Editing a minibinder against a UpxY family antiterminator

The target was a UpxY family transcription antiterminator from Bacteroidales.

Target sequence: MAVSEGEKQICWYVMRDLKRANAKLPAYKQLSNENFEVFTPMKEQLSVRGGKRIREDVPFIRDLFFVHGTREAIDPFVEKYSTIQYRFQKGGGYKNPMTVADRDMERFIHAVSVSKNPKYYLPGELTPSMCGRHIRIVGGPLDGYEGKLLTVRGSKTKRLLVELPEFFSVGVEVNPEYIRLL

Starting binder sequence: QEETPRQRRLRAMIARIRRMIRALYRILYNMGSSGDDARRERIRRMISALFRILYRLQRELEQ

Co-folded model of the target and the binder:
Amino acid sequence: MAVSEGEKQICWYVMRDLKRANAKLPAYKQLSNENFEVFTPMKEQLSVRGGKRIREDVPFIRDLFFVHGTREAIDPFVEKYSTIQYRFQKGGGYKNPMTVADRDMERFIHAVSVSKNPKYYLPGELTPSMCGRHIRIVGGPLDGYEGKLLTVRGSKTKRLLVELPEFFSVGVEVNPEYIRLL
Amino acid sequence: QEETPRQRRLRAMIARIRRMIRALYRILYNMGSSGDDARRERIRRMISALFRILYRLQRELEQ
Repeated sequence: MAVSEGEKQICWYVMRDLKRANAKLPAYKQLSNENFEVFTPMKEQLSVRGGKRIREDVPFIRDLFFVHGTREAIDPFVEKYSTIQYRFQKGGGYKNPMTVADRDMERFIHAVSVSKNPKYYLPGELTPSMCGRHIRIVGGPLDGYEGKLLTVRGSKTKRLLVELPEFFSVGVEVNPEYIRLL
Repeated sequence: QEETPRQRRLRAMIARIRRMIRALYRILYNMGSSGDDARRERIRRMISALFRILYRLQRELEQ
């Protein structure tokens, strides 16, 4: 039987991991080990194990990750593992998995990858007073990026706010010499 | 919708770059709780470089 056209479309799908905290094999690792293209924003966390201090990378949002692929490839895993699920669009009628446009996701991943000290923000954590002028970056690894200049109390570091719409944002350090006011 | 030889080559290059990015993220995710900071940073720099190449190839394909 022919597979429907929607199941062969390659997208960035928004996923949920229903495993408990500290699971040995969280979904982002599980699917990455199955050769899926997987992304989740990571933060450094200090913990104590056996009396020894350990620095570990953990997801910024524990139960959220993104997978680039087709429904045909991903659905078997969602069906097999009850802890791996799609996030669905609110009010979509049928089960419509939430997706992120390739350009938006890949621009976000790139910005994270070049940042030494990315700072992530949930939508509710950004106040109007934190968001300054709209800027464009001219030069460097973020050449061509546009966004708001992030103002953080007590910080002299200039950061560009790069958004992943409806999910979160990242403040990435930028060289003041590359900033152009729009 | 007939693909030109140039378009075919660009798509093949794009696919290769995406496989390399996927492999690097797999390594990054499996480095564990006490990874080598210098190695982790090198991997992030490799990912960034590959994304810049990917963007250029995607733009060329759109022409």

All structures and effects on binding described here were computed, not measured.

1. The binder edit I47->Q, in helix 2, reduced predicted binding. Neither version could be placed reliably on the target, so no contacts explained the result. The starting design remained the template, the best design so far and the basis for the next edit.

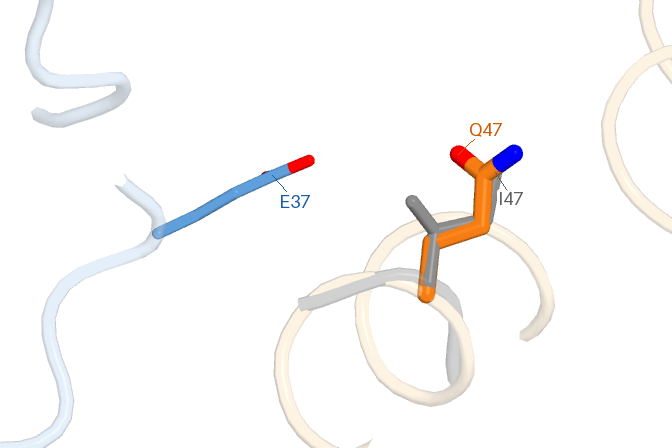
I47->Q near target E37, with the old binder laid onto the new pose, the old side chain gray, the new one orange and target residues blue. These views use one predicted model apiece and draw its polar contacts as dashes; the text counts only contacts that most of the models share.

2. R22->K, in helix 1, left predicted binding essentially unchanged. Unlike the template, the variant had a credible pose, in which lysine hydrogen-bonded to the backbone of target N35 and lay against N35, F36 and E37. Exchanging one long, positive side chain for another brought no clear gain, and R22 stayed.

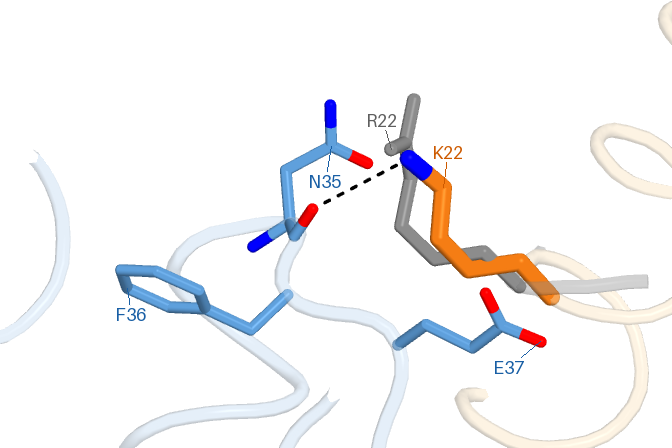
R22->K with target N35, F36 and E37.

3. Predicted binding was reduced by R26->L, in helix 1. Leucine removed a positive charge and the side chain's ability to form hydrogen bonds, but with both poses uncertain, the loss could not be traced to a contact. The edit was dropped.

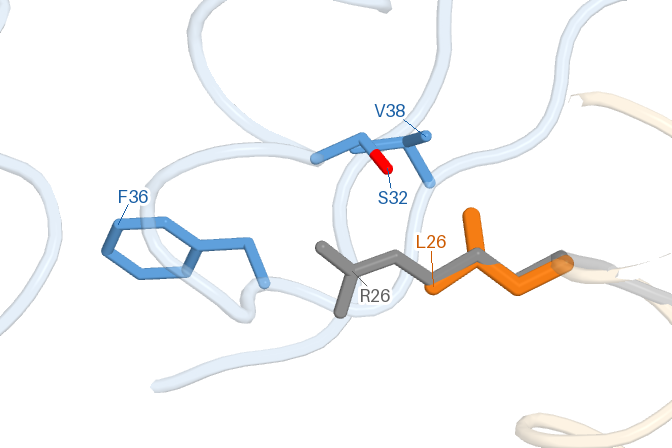
R26->L near target S32, F36 and V38, with the old binder laid onto the new pose.

4. Q58->R, in helix 2, greatly improved predicted binding. Where the template had no reliable placement, the new arginine rested against target E106 and formed a salt bridge with it. Arginine reaches farther than glutamine and carries a positive charge, which probably helped anchor the helix at this acidic site. The variant became the template.

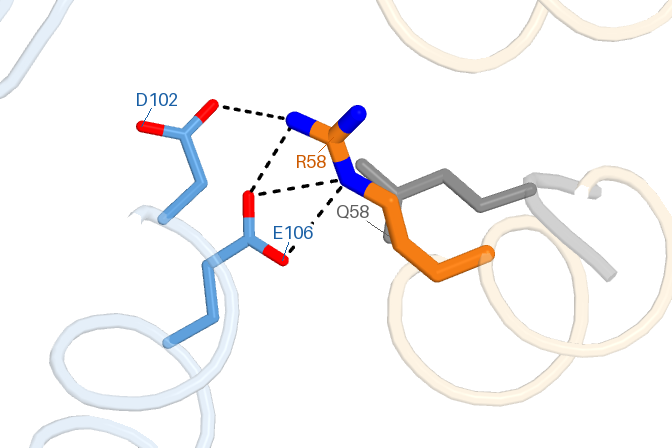
Q58->R with target D102 and E106.

5. With F51->Q, in helix 2, predicted binding was about unchanged. Phenylalanine had contacted target E106, I109 and H110, whereas glutamine met S113. Binder S48 traded its packing against target S113 for a hydrogen bond to that residue's backbone, binder R52 reached target V114, and binder Y25 left target F39 and I109. Gains and losses may have balanced, and the template kept F51.

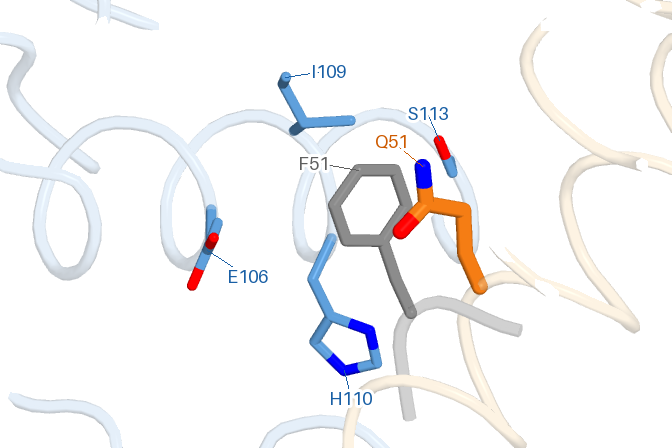
F51->Q among target E106, I109, H110 and S113.

6. S48->T, in helix 2, sharply reduced predicted binding. Serine had fitted against target S113 and V114, but the threonine variant had no dependable pose. Threonine keeps the hydroxyl and adds a methyl branch near the backbone, so crowding at a close approach between the proteins was a plausible cause. S48 was retained.

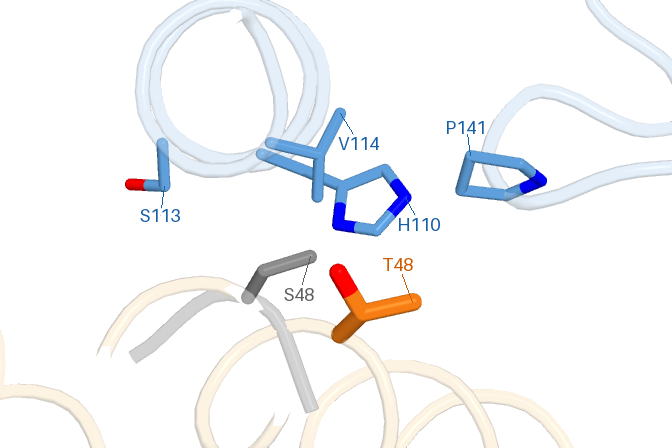
S48->T with target H110, S113, V114 and P141.

7. The edit R26->Y reduced predicted binding. Tyrosine still lay against target S32 and N33, but lost arginine's hydrogen bonds to N33, its backbone and N35. Binder N30 also lost its bond to target N33. On helix 2, binder I47 replaced S48 against target S113, and binder Y55 gained a hydrogen bond to target Y145. These gains apparently did not repay the lost polar network, and R26 stayed.

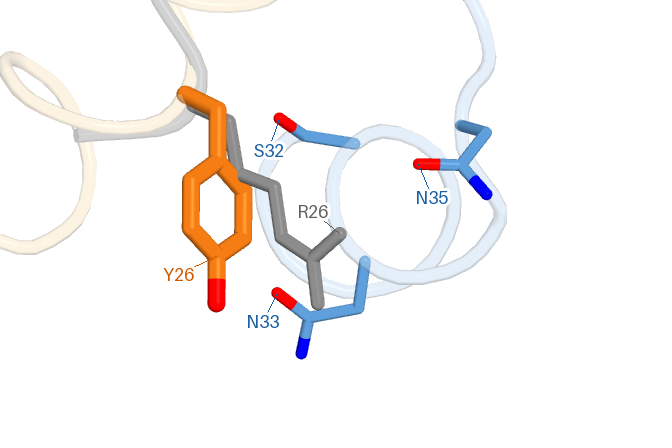
R26->Y beside target S32, N33 and N35.

8. Predicted binding was greatly reduced by L54->E, in helix 2. Leucine had rested on target E106, and with glutamate the binder's placement became uncertain. A negative charge here probably repelled E106, which was also the salt-bridge partner of binder R58. The template kept L54.

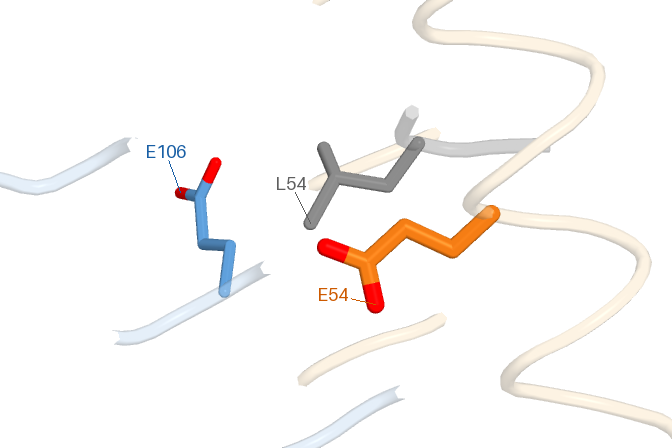
L54->E next to target E106.

9. R18->E, in helix 1, strongly reduced predicted binding. Arginine had formed salt bridges with target E37 and E106, and had both touched and hydrogen-bonded to H68. The variant lacked a reliable pose, likely because reversing the charge turned attraction to those glutamates into repulsion. It was discarded.

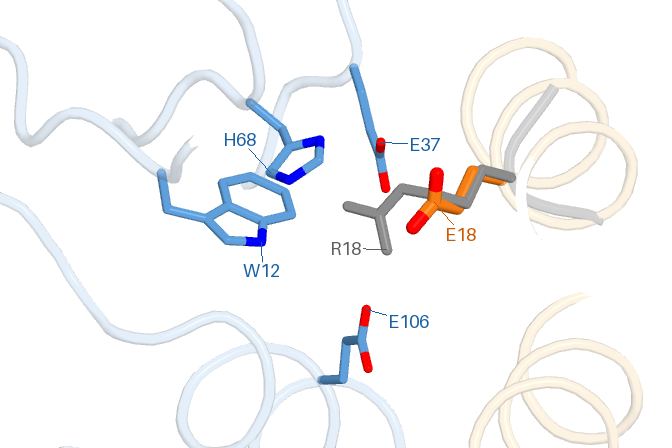
R18->E with target W12, E37, H68 and E106, the variant laid onto the earlier design's pose.

10. After N30->D, in helix 1, predicted binding was much reduced. Asparagine had hydrogen-bonded to target N33, whereas the aspartate variant could not be positioned with confidence. The two side chains are nearly the same shape, which pointed to the lost amide donor or the added negative charge as the cause. N30 stayed.

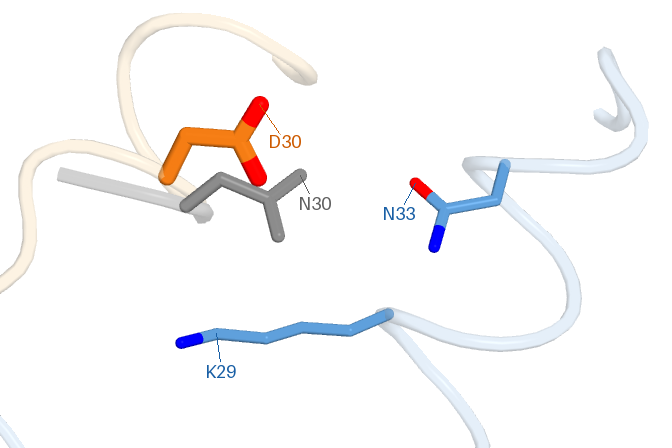
N30->D near target K29 and N33.

11. S33->G, in the binder's loop, left predicted binding roughly unchanged. Serine had only brushed target I54, R55 and E56, and glycine still grazed the latter two, although binder R52 lost contact with target P141. The serine side chain seemed to contribute little, but removing it offered no advantage, so the template stood.

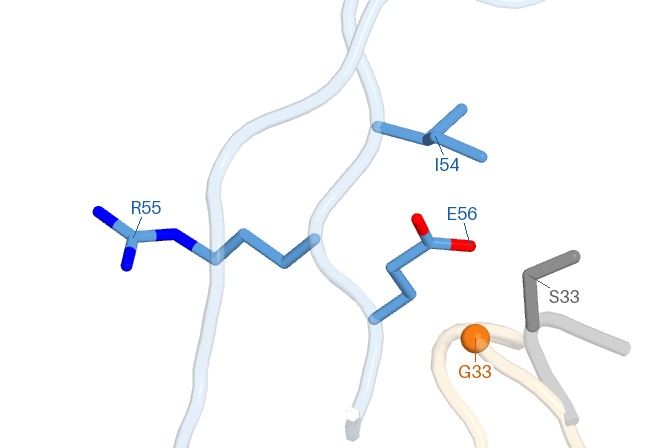
S33->G alongside target I54, R55 and E56.

12. Y25->K, in helix 1, reduced predicted binding by a wide margin. The tyrosine ring had covered target F39 and I109, and no trustworthy pose emerged with lysine. A flexible, charged side chain was probably a poor substitute for an aromatic ring on this hydrophobic patch. The edit was not kept.

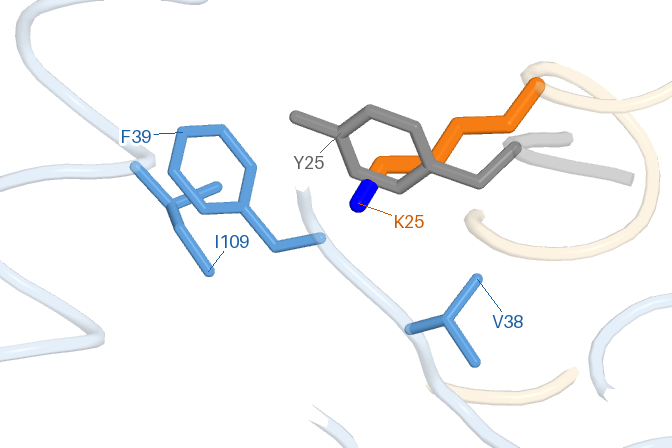
Y25->K with target V38, F39 and I109.

13. With Y55->I, in helix 2, predicted binding was greatly improved. Tyrosine had made only glancing contact with target R107, while isoleucine settled against target H110, and binder R44 gained contact with target S113. The more compact hydrophobic side chain may have let the helix seat better. This variant, which also carried R58, became the template.

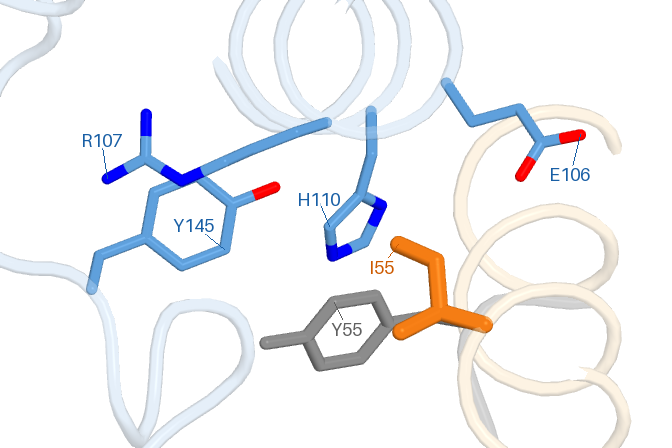
Y55->I among target E106, R107, H110 and Y145.

14. N30->V reduced predicted binding. The hydrogen bond to target N33 gave way to a faint touch, although binder Y29 gained packing against target T40. Valine is uncharged, so this result and step 10 together suggested that the amide itself mattered. The template kept N30.

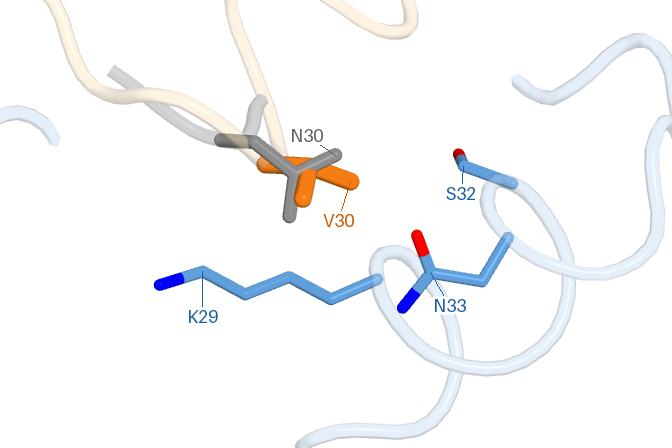
N30->V near target K29, S32 and N33.

15. Predicted binding was reduced by R44->Y, in helix 2. Both side chains lay against target S113, so the contacts did not account for the difference. Arginine's charge or flexibility may have helped, and it was retained.

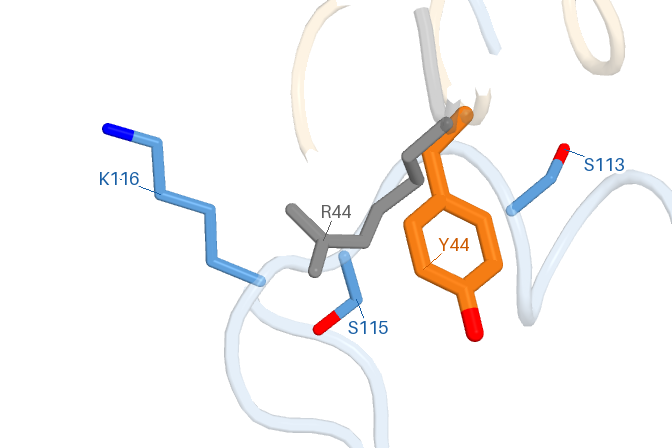
R44->Y with target S113, S115 and K116.

16. The edit S48->I reduced predicted binding. In this template serine contacted target S113, and isoleucine reached V114 as well. The salt bridge to target D57 passed from binder R40 to R44, binder R26 lost a hydrogen bond to target N33, and binder E41 left target K116. As in step 6, a larger, branched side chain seemed to fit poorly, here perhaps shifting the binder enough to disturb distant contacts. S48 stayed.

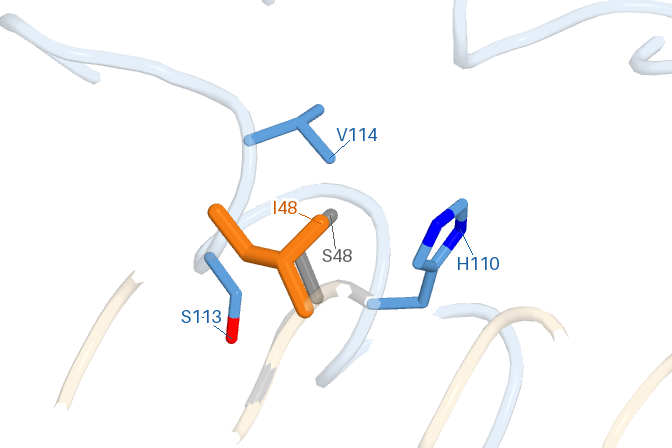
S48->I beside target H110, S113 and V114.

17. With E62->F, near the end of helix 2, predicted binding was reduced. Glutamate had formed a salt bridge with target R103, whereas phenylalanine found no lasting partner, and binder R44 lost contact with target S113. The charge pair appeared useful even this close to the chain's end, and the edit was dropped.

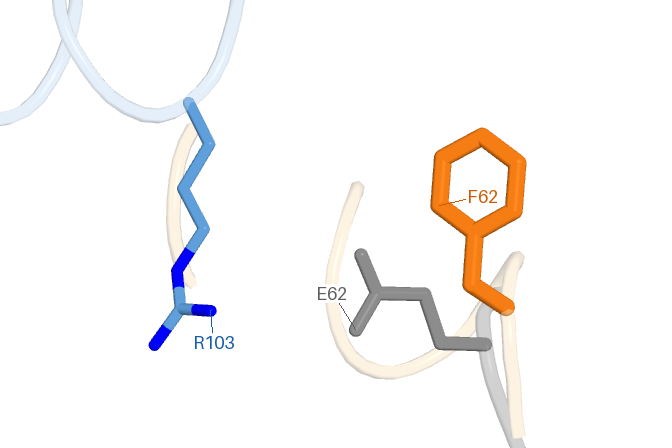
E62->F near target R103.

18. R26->D greatly reduced predicted binding. Arginine had lain against target S32 and N33 and hydrogen-bonded to N33 and its backbone, while aspartate left the pose unresolved. Leucine, tyrosine and aspartate had all fallen short here, suggesting that the site suited arginine's combination of reach, positive charge and hydrogen-bond donors. The template was kept.

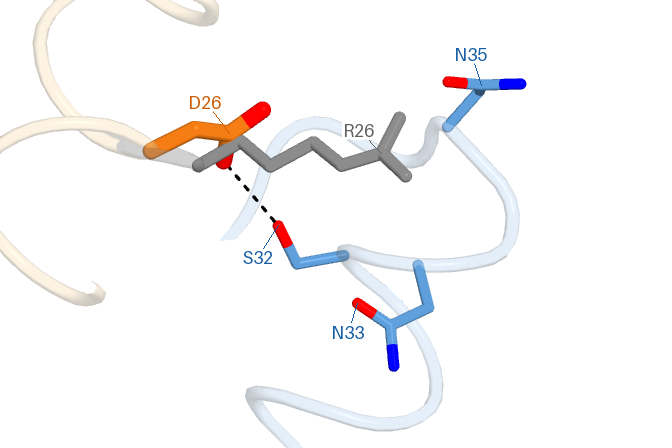
R26->D with target S32, N33 and N35.

The best design overall was the template from step 13, carrying Q58->R and Y55->I. Its predicted binding was greatly improved over the start, and its interface was modelled with confidence.

Final binder sequence: QEETPRQRRLRAMIARIRRMIRALYRILYNMGSSGDDARRERIRRMISALFRILIRLRRELEQ

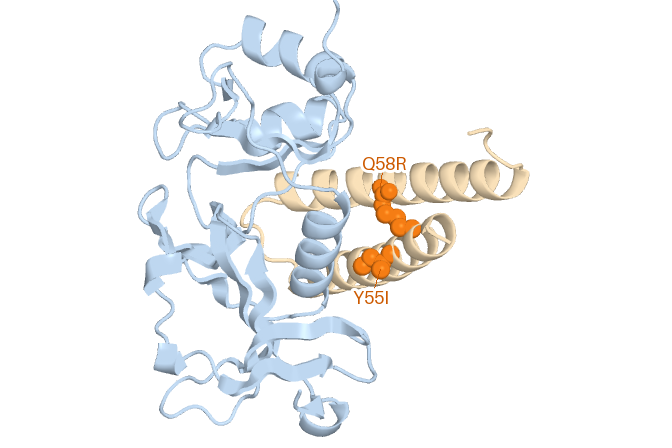
The whole final complex, with the target pale blue, the binder pale orange and the side chains that differ from the start as orange spheres.

Against this target, the predictions favored matched charges. Binder R18 paired with target E37 and E106, binder R58 with target D102 and E106, and binder E62 with target R103. They also favored hydrogen-bond donors facing target N33, supplied by binder R26 and N30. Binder R22 and Y29 bonded to the nearby target backbone and binder R40 paired with target D57, though lysine did about as well at 22, and positions 29 and 40 were never edited.

For packing, the predictions favored an aromatic ring at binder position 25 over target F39 and I109, leucine at binder position 54 against target E106, and a compact hydrophobic residue at binder position 55 against target H110. Facing target S113, the binder did best with a small serine at 48 and arginine at 44, while its positions 33 and 51 each tolerated the edit tried. The binder changes to avoid, by these predictions, were negative charge at 18, 26, 30 or 54, lysine at 25, branched side chains at 48, and hydrophobic or aromatic replacements for the polar residues at 26, 30, 44 and 62.